The target, an ESAT-6-like protein from Actinomycetaceae: MSMFQVDSTQVAGASAAVSTSGSRLRAEVASMMTQLTALNSGWQGSAQLSFTECITQWQAVQTQVEEALDSISTRLMAASRTYEEAEAQAQSLFAR

The starting design, a 64-residue minibinder: MKKSKDERARERAREIIERLTYRLARLNKDVLDALEETGENAETFKDAFAKSLRVLRKFLRRMR

In silico complex, binder last:
């Protein structure tokens, strides 16, 4: 029947899930940094500084992950349209 | 003792980081599954994700 069982709804759903997960990660990072800042007044010594340095480094890398997710999401939506056209073309050939 | 206040703060920070690590791993799986259906290249995403987890795991080891 179909050459490949992927439709635009499934791909669009995957794209939305990727975008949503990126937004949730950004929100969780922001919440974590707020909580760590609030804890800062109770912390002592170099452990606090080391912890802050690691989280700052992680945030920079996480931004790259989120950008890659956004790019993938955009490409998934474009692919959904292309796949829909190929499926319609195959159905047209079969109908004849 | 300061230990109880400092211990709570460190435990909560570790819990938050461990939860983020778990969520990132689940997200990676969901994204790769979706990309496999479409054939999209995921190498840049995989590389960035691996680096992200490596930084978090390094932190968890330093705070044990």
């Amino acid at each position: 029947m179909s050459m490949f069982q992927v439709d635009s709804t499934q791909v669009a759903g995957a794209s939305a899930a990727v975008s949503t997960s990126g937004s949730r990660l950004r929100a969780e990072v922001a919440s974590m940094m707020t909580q760590l800042t609030a804890l800062n007044s109770g912390w002592q010594g170099s452990a606090q500084l080391s912890f802050t340095e690691c989280i700052t480094q992680w945030q920079a890398v996480q931004t790259q992950v989120e950008e890659a997710l956004d790019s993938i999401s955009t490409r998934l939506m474009a692919a959904s349209r292309t796949y829909e056209e190929a499926e319609a073309q195959a159905q047209s050939l079969f109908a004849r | 003792m300061k230990k109880s206040k400092d211990e709570r703060a460190r435990e909560r920070a570790r819990e938050i980081i461990e939860r983020l690590t778990y969520r990132l791993a689940r997200l990676n799986k969901d994204v790769l599954d979706a990309l496999e259906e479409t054939g999209e290249n995921a190498e840049t995403f995989k590389d960035a994700f691996a680096k992200s987890l490596r930084v978090l795991r390094k932190f968890l080891r330093r705070m044990r």

The binder's two helices lay along a mostly hydrophobic stripe of the target, running from W43 past F51, M32 and W58 to L69, I72 and L76. At its margins, target E28 and R75 formed salt bridges with binder R23 and E40, respectively. All structures and binding effects here were computed, not measured. Substitutions always refer to the binder, and each mutant was built on and compared with the incumbent, the best design up to that point.

The first mutant combined K2P, R12E and L56Y. K2 had no lasting contact, R12 grazed target Q35, and L56 rested on target W58. Together they likely disfavored complex formation, and strongly. No reliable pose emerged, so contacts could not explain the loss.

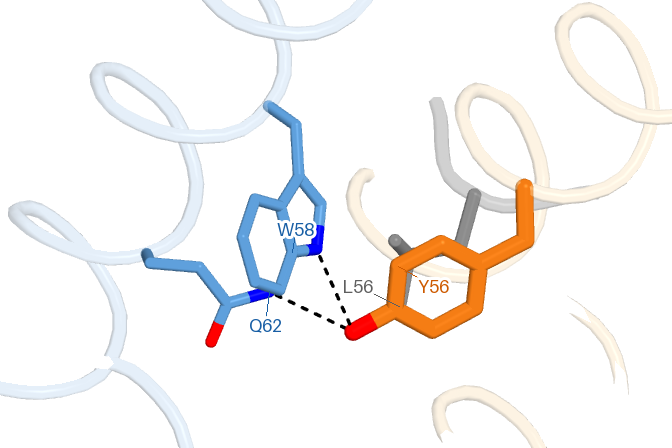
L56Y beside target W58 and Q62, with the old side chain gray, the new one orange and target residues blue. In every panel, a dashed line is a polar contact in that particular model; the text counts only contacts that most of the models share.

Next came N41D, L56Y and F59L. Loop residue N41 brushed target R75, while on helix 2, L56 met target W58 and F59 covered target F51 and C54. In silico, affinity declined sharply relative to the incumbent. Again the pose was uncertain. Suspicion fell on the shared L56Y, perhaps too bulky for its surroundings in this design, but neither mutant isolated it.

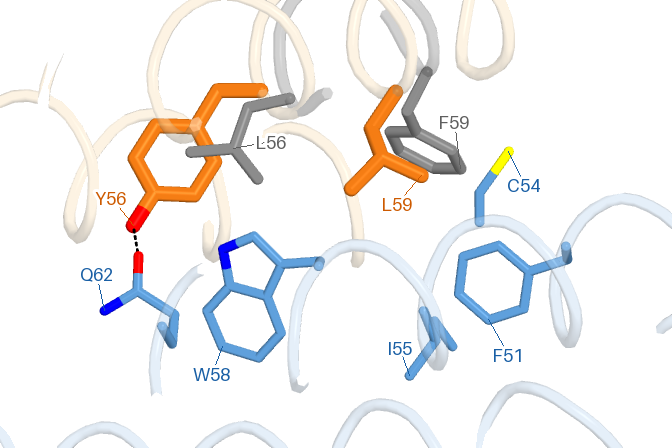
F59L and L56Y with target F51, C54, I55, W58 and Q62.

V55L and M63L changed helix 2, where V55 touched target Q57 and W58 and M63 touched target W43. This mutant was predicted to be a stronger binder and became the incumbent. L55 additionally reached target V61, whereas L63 only skimmed W43. Elsewhere, the backbone of binder N41 gained a hydrogen bond to target R75. Leucine's longer reach at 55 plausibly helped, though the substitutions were not tested apart.

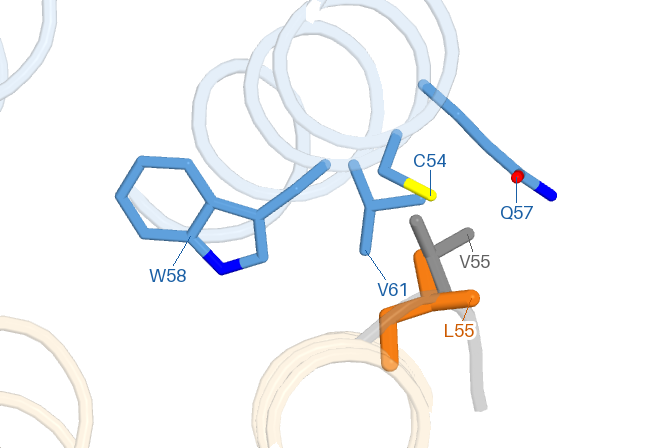
V55L among target C54, Q57, W58 and V61.

I17L, L24F and F59Y followed. I17 had no regular partner, L24 touched target L25, and F59 lay across target F51, C54 and I55. The set likely disfavored complex formation by a wide margin. L17 stayed unengaged and F24 extended to target W58 and Q62, while Y59 traded F51 and I55 for a hydrogen bond to target Q57. The hydroxyl may have drawn the ring off its hydrophobic patch, or F24 may have crowded the center.

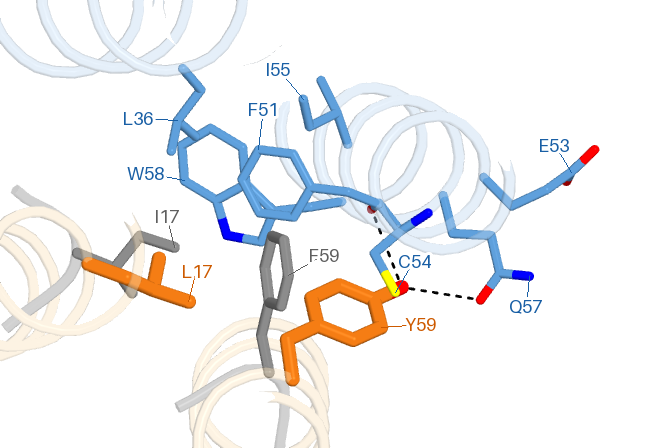
F59Y and I17L with target L36, F51, C54, I55 and Q57.

F45Y and S52P altered a ring nestled among target V65, A68, L69 and I72 and a serine hydrogen-bonded to target W58 and Q62. Computed affinity fell far below the incumbent's. Y45 bonded to target S71 and R75 but kept only I72 of its old partners, and P52 offered packing without hydrogen bonds. Proline also tends to distort helices, so either change could have been costly.

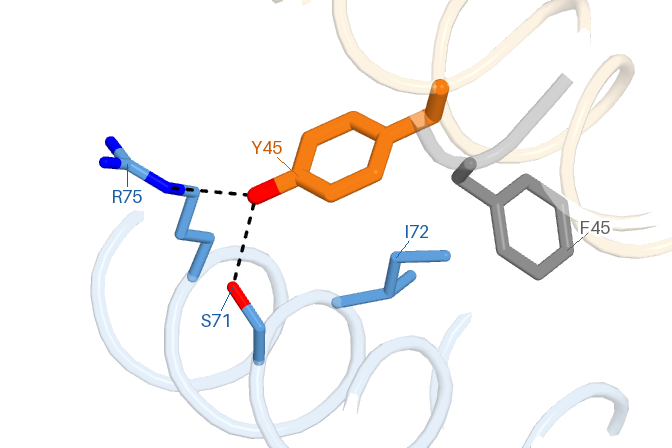
F45Y near target S71, I72 and R75, with the old binder laid onto the new pose.

F49I replaced a ring that touched target L25 and V65. The mutant was modelled as an equivalent binder and was not kept. I49 hardly reached V65, and small gains and losses appeared elsewhere, suggesting that this ring contributed little.

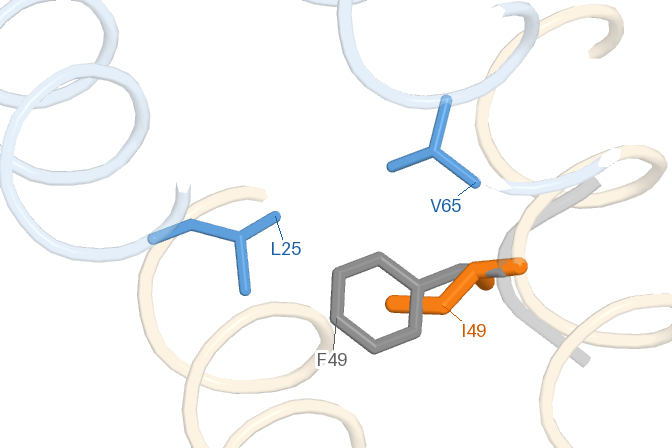
F49I beside target L25 and V65.

K5Y, R23Y and A42F came together. K5 hydrogen-bonded to the backbone of target S41 and touched G42, R23 paired with target E28, and A42 grazed target I72. The combination likely disfavored complex formation. F42 settled against target I72 and R75, but Y5 lost contact and Y23 touched E28 without a salt bridge. The added packing apparently did not repay the lost polar interactions.

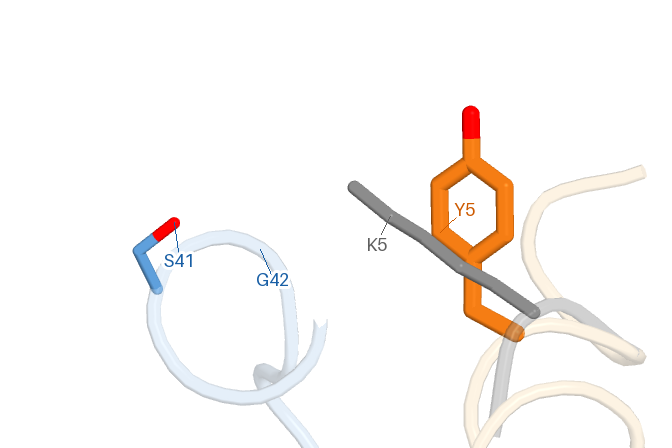
K5Y next to target S41 and G42.

L20S shortened a helix 1 side chain that contacted target E28, M32 and W58. In silico, affinity improved over the incumbent, and S20 was carried forward. Serine gave up W58 but kept the other partners and hydrogen-bonded to E28, while binder I17 reached target L36. A small polar residue probably suited the neighboring carboxylate and may have eased crowding.

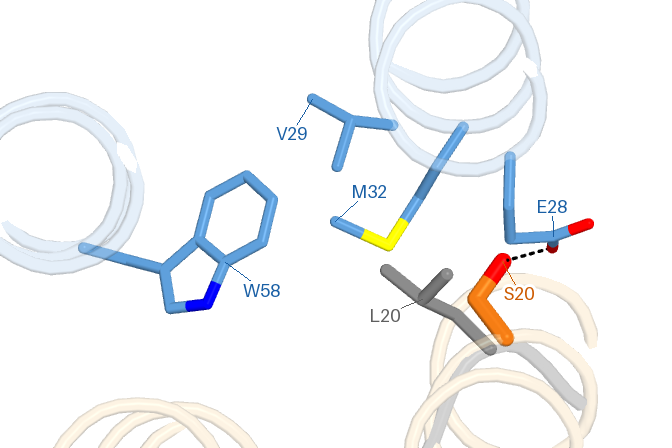
L20S with target E28, V29, M32 and W58.

Another mutant carried E18A, F59L and R62I. E18 had no consistent contact, F59 covered target F51, C54 and I55, and R62 hydrogen-bonded to target S50 and touched C54. It was predicted to bind more strongly, and all three substitutions joined the incumbent. A18 remained off the interface, L59 kept the ring's partners, and I62 lay against target S50, F51 and C54. Better hydrophobic coverage of F51 was a plausible reason, but no single change could be credited.

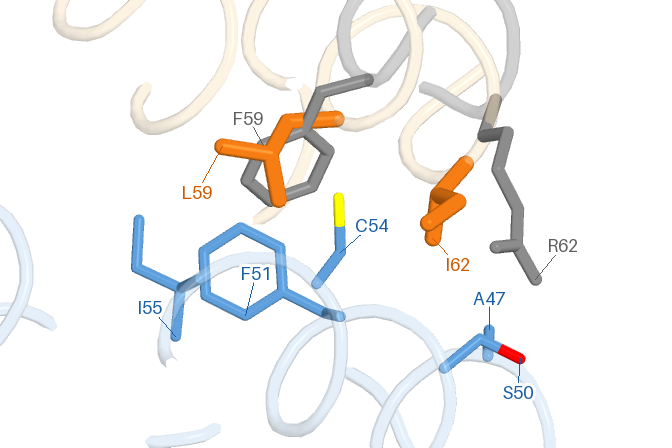
F59L and R62I with target A47, S50, F51, C54 and I55.

I17A was paired with S52N. By now I17 sat against target L36 and F51, and S52 still bonded to target W58 and Q62. The pair likely hindered complex formation severely. A17 merely brushed target M32, and N52 kept the Q62 hydrogen bond but lost the one to W58. A cavity at 17, excess bulk at 52, or both could account for it.

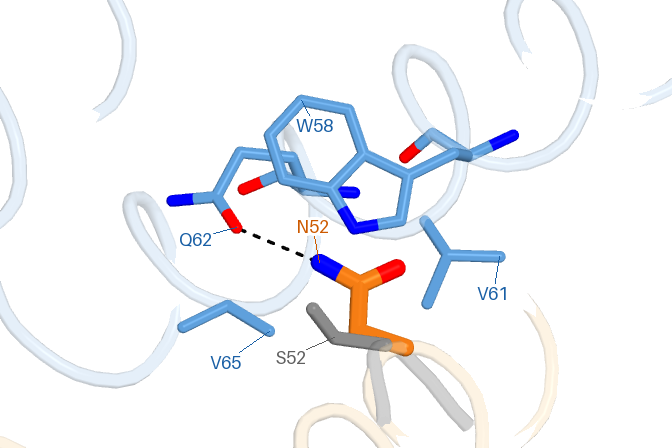
S52N among target W58, V61, Q62 and V65.

R12E, this time alone, reversed the charge of a residue leaning on target L39. Computed affinity was on par with the incumbent's, so R12 stayed. E12 still touched L39, presumably through the nonpolar stem that both side chains possess.

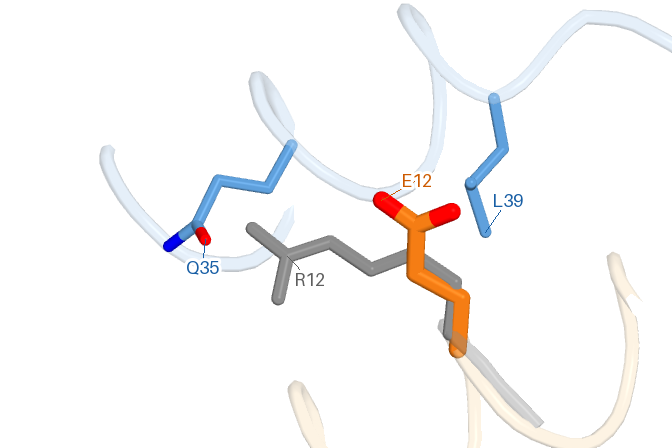
R12E beside target Q35 and L39.

R23L, L55N and L56K changed the salt-bridge partner of target E28 and two central leucines. L55 spanned target C54, Q57, W58 and V61, and L56 touched target M32 and W58. The mutant was predicted to be a far weaker binder. The salt bridge vanished, and N55 and K56 retained only W58, with N55 bonding to its backbone. Burying polar groups on this greasy surface probably added to the cost.

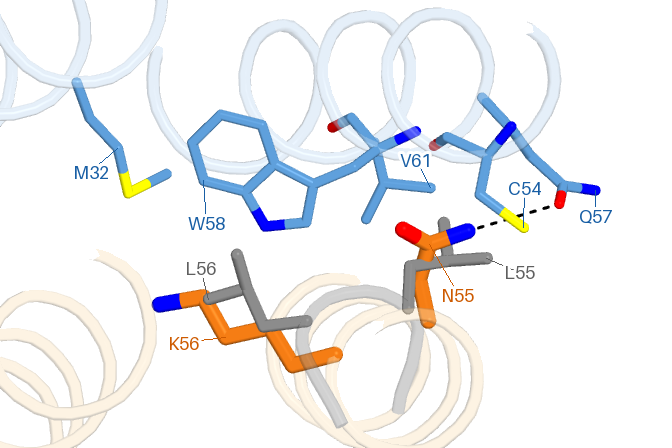
L55N and L56K with target M32, C54, Q57, W58 and V61.

F45L replaced a ring then resting on target V65 and L69. It likely left complex formation unaffected and was not adopted. L45 contacted target L69 and I72, which suggested that hydrophobicity mattered more here than aromaticity.

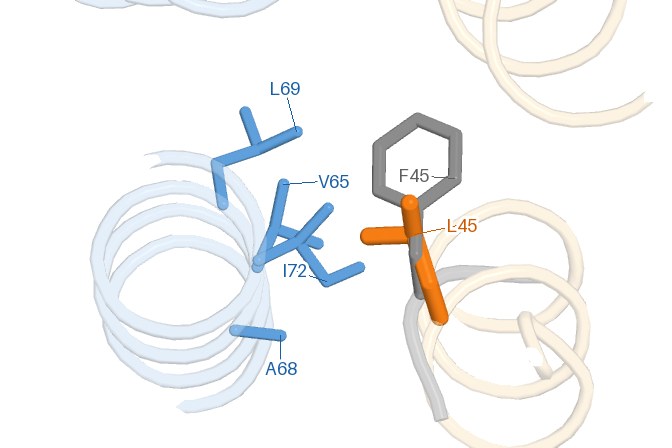
F45L among target V65, A68, L69 and I72.

S52N returned alongside L56R, changing the serine bonded to target W58 and Q62 and the leucine against target M32 and W58. In silico, affinity dropped steeply. Both new residues kept those partners, so the contacts explained little, although binder I17 lost target F51. Crowding at 52 or a buried charge at 56 may have been responsible.

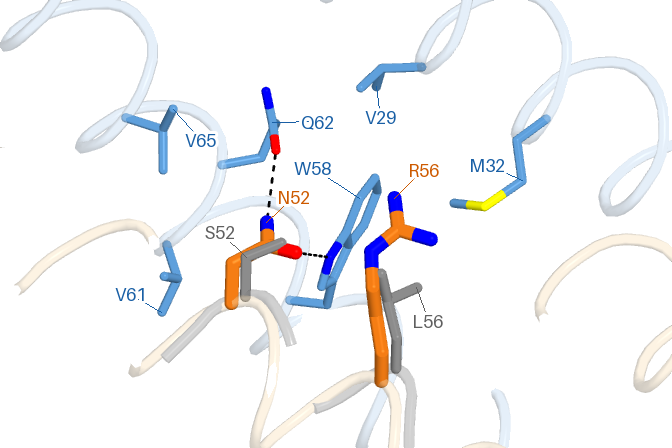
S52N and L56R with target M32, W58, V61 and Q62.

R10M, L59I and L63W clustered at one end of the site. R10 touched target W43, L59 touched target F51, C54 and I55, and L63 touched W43 and F51. The mutant was modelled as a weaker binder. M10 held on to W43, but I59 lost F51, and W63 left W43 for target S50 and F51. All three replacements were hydrophobic, so shape may have been the problem.

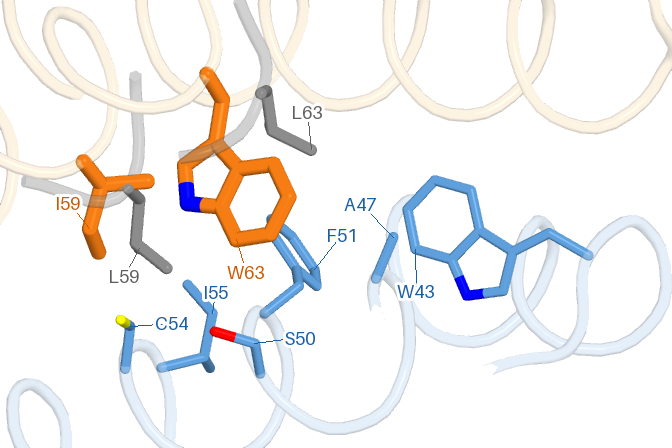
L59I and L63W with target W43, S50, F51, C54 and I55.

A48L enlarged a residue facing target Q64 and V65. It likely made little difference to complex formation, and the incumbent stood. L48 had the same partners, so the extra bulk apparently found no new surface to cover.

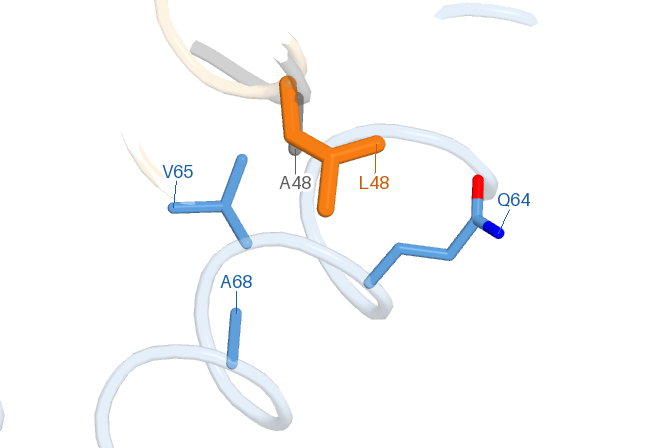
A48L beside target Q64, V65 and A68.

L24S and L56Y replaced one leucine touching target L25 and E28 and another touching target M32 and W58. Predicted affinity roughly matched the incumbent's, and neither was kept. S24 made only glancing contact, Y56 retained both partners, and binder S52 lost its hydrogen bond to W58. Serines at binder positions 20 and 24 may have left room that tyrosine lacked in the earlier mutants, though other residues differed too.

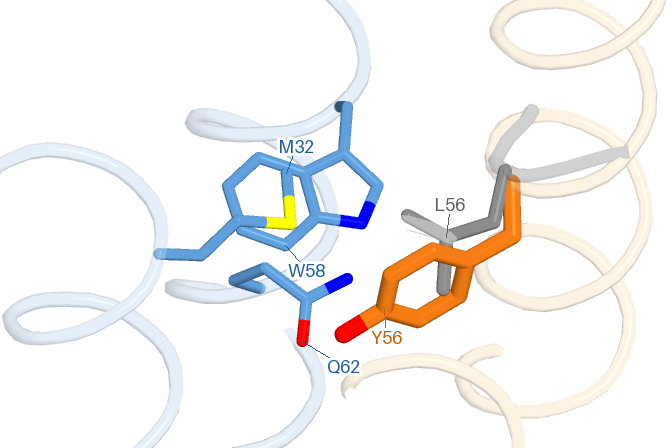
L56Y with target M32, W58 and Q62.

The best design overall carried E18A, L20S, V55L, F59L, R62I and M63L. It was predicted to bind far better than the start, with a confidently modelled interface.

Its sequence: MKKSKDERARERAREIIARSTYRLARLNKDVLDALEETGENAETFKDAFAKSLRLLRKLLRILR

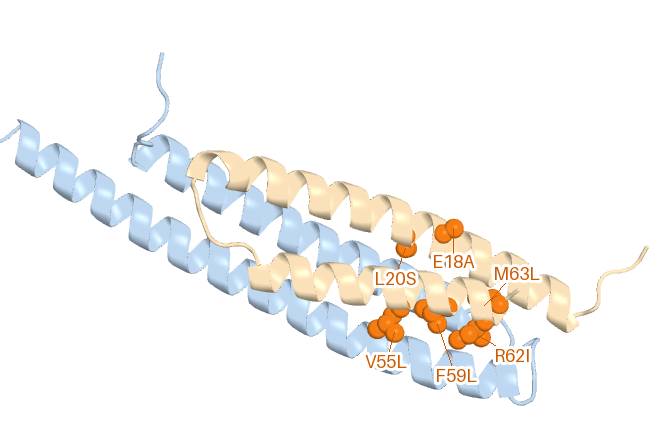
The final complex, with the target pale blue, the binder pale orange and side chains that differ from the start as orange spheres.

For this target, the predictions favored an aliphatic face on binder helix 2: leucines at 55 and 56 around target W58, and L59, I62 and L63 over the patch formed by target W43, F51 and C54. On helix 1, I16 and I17 added hydrophobic cover around target L36. The favored polar residues had specific partners, with S52 bonding to target W58 and Q62, and S20 and R23 engaging target E28. Binder positions 12, 45, 48 and 49 were more forgiving, accepting glutamate at 12 and other hydrophobic side chains at the rest.

The cautions came from combined substitutions and were therefore less certain. The predictions argued against asparagine at 55, positive charge at 56, proline or asparagine at 52, tyrosine at 45 or 59, trimming I17 and giving up the R23 salt bridge. They also disfavored isoleucine at 59 with tryptophan at 63, and tolerated tyrosine at 56 only in a design with small residues at 20 and 24.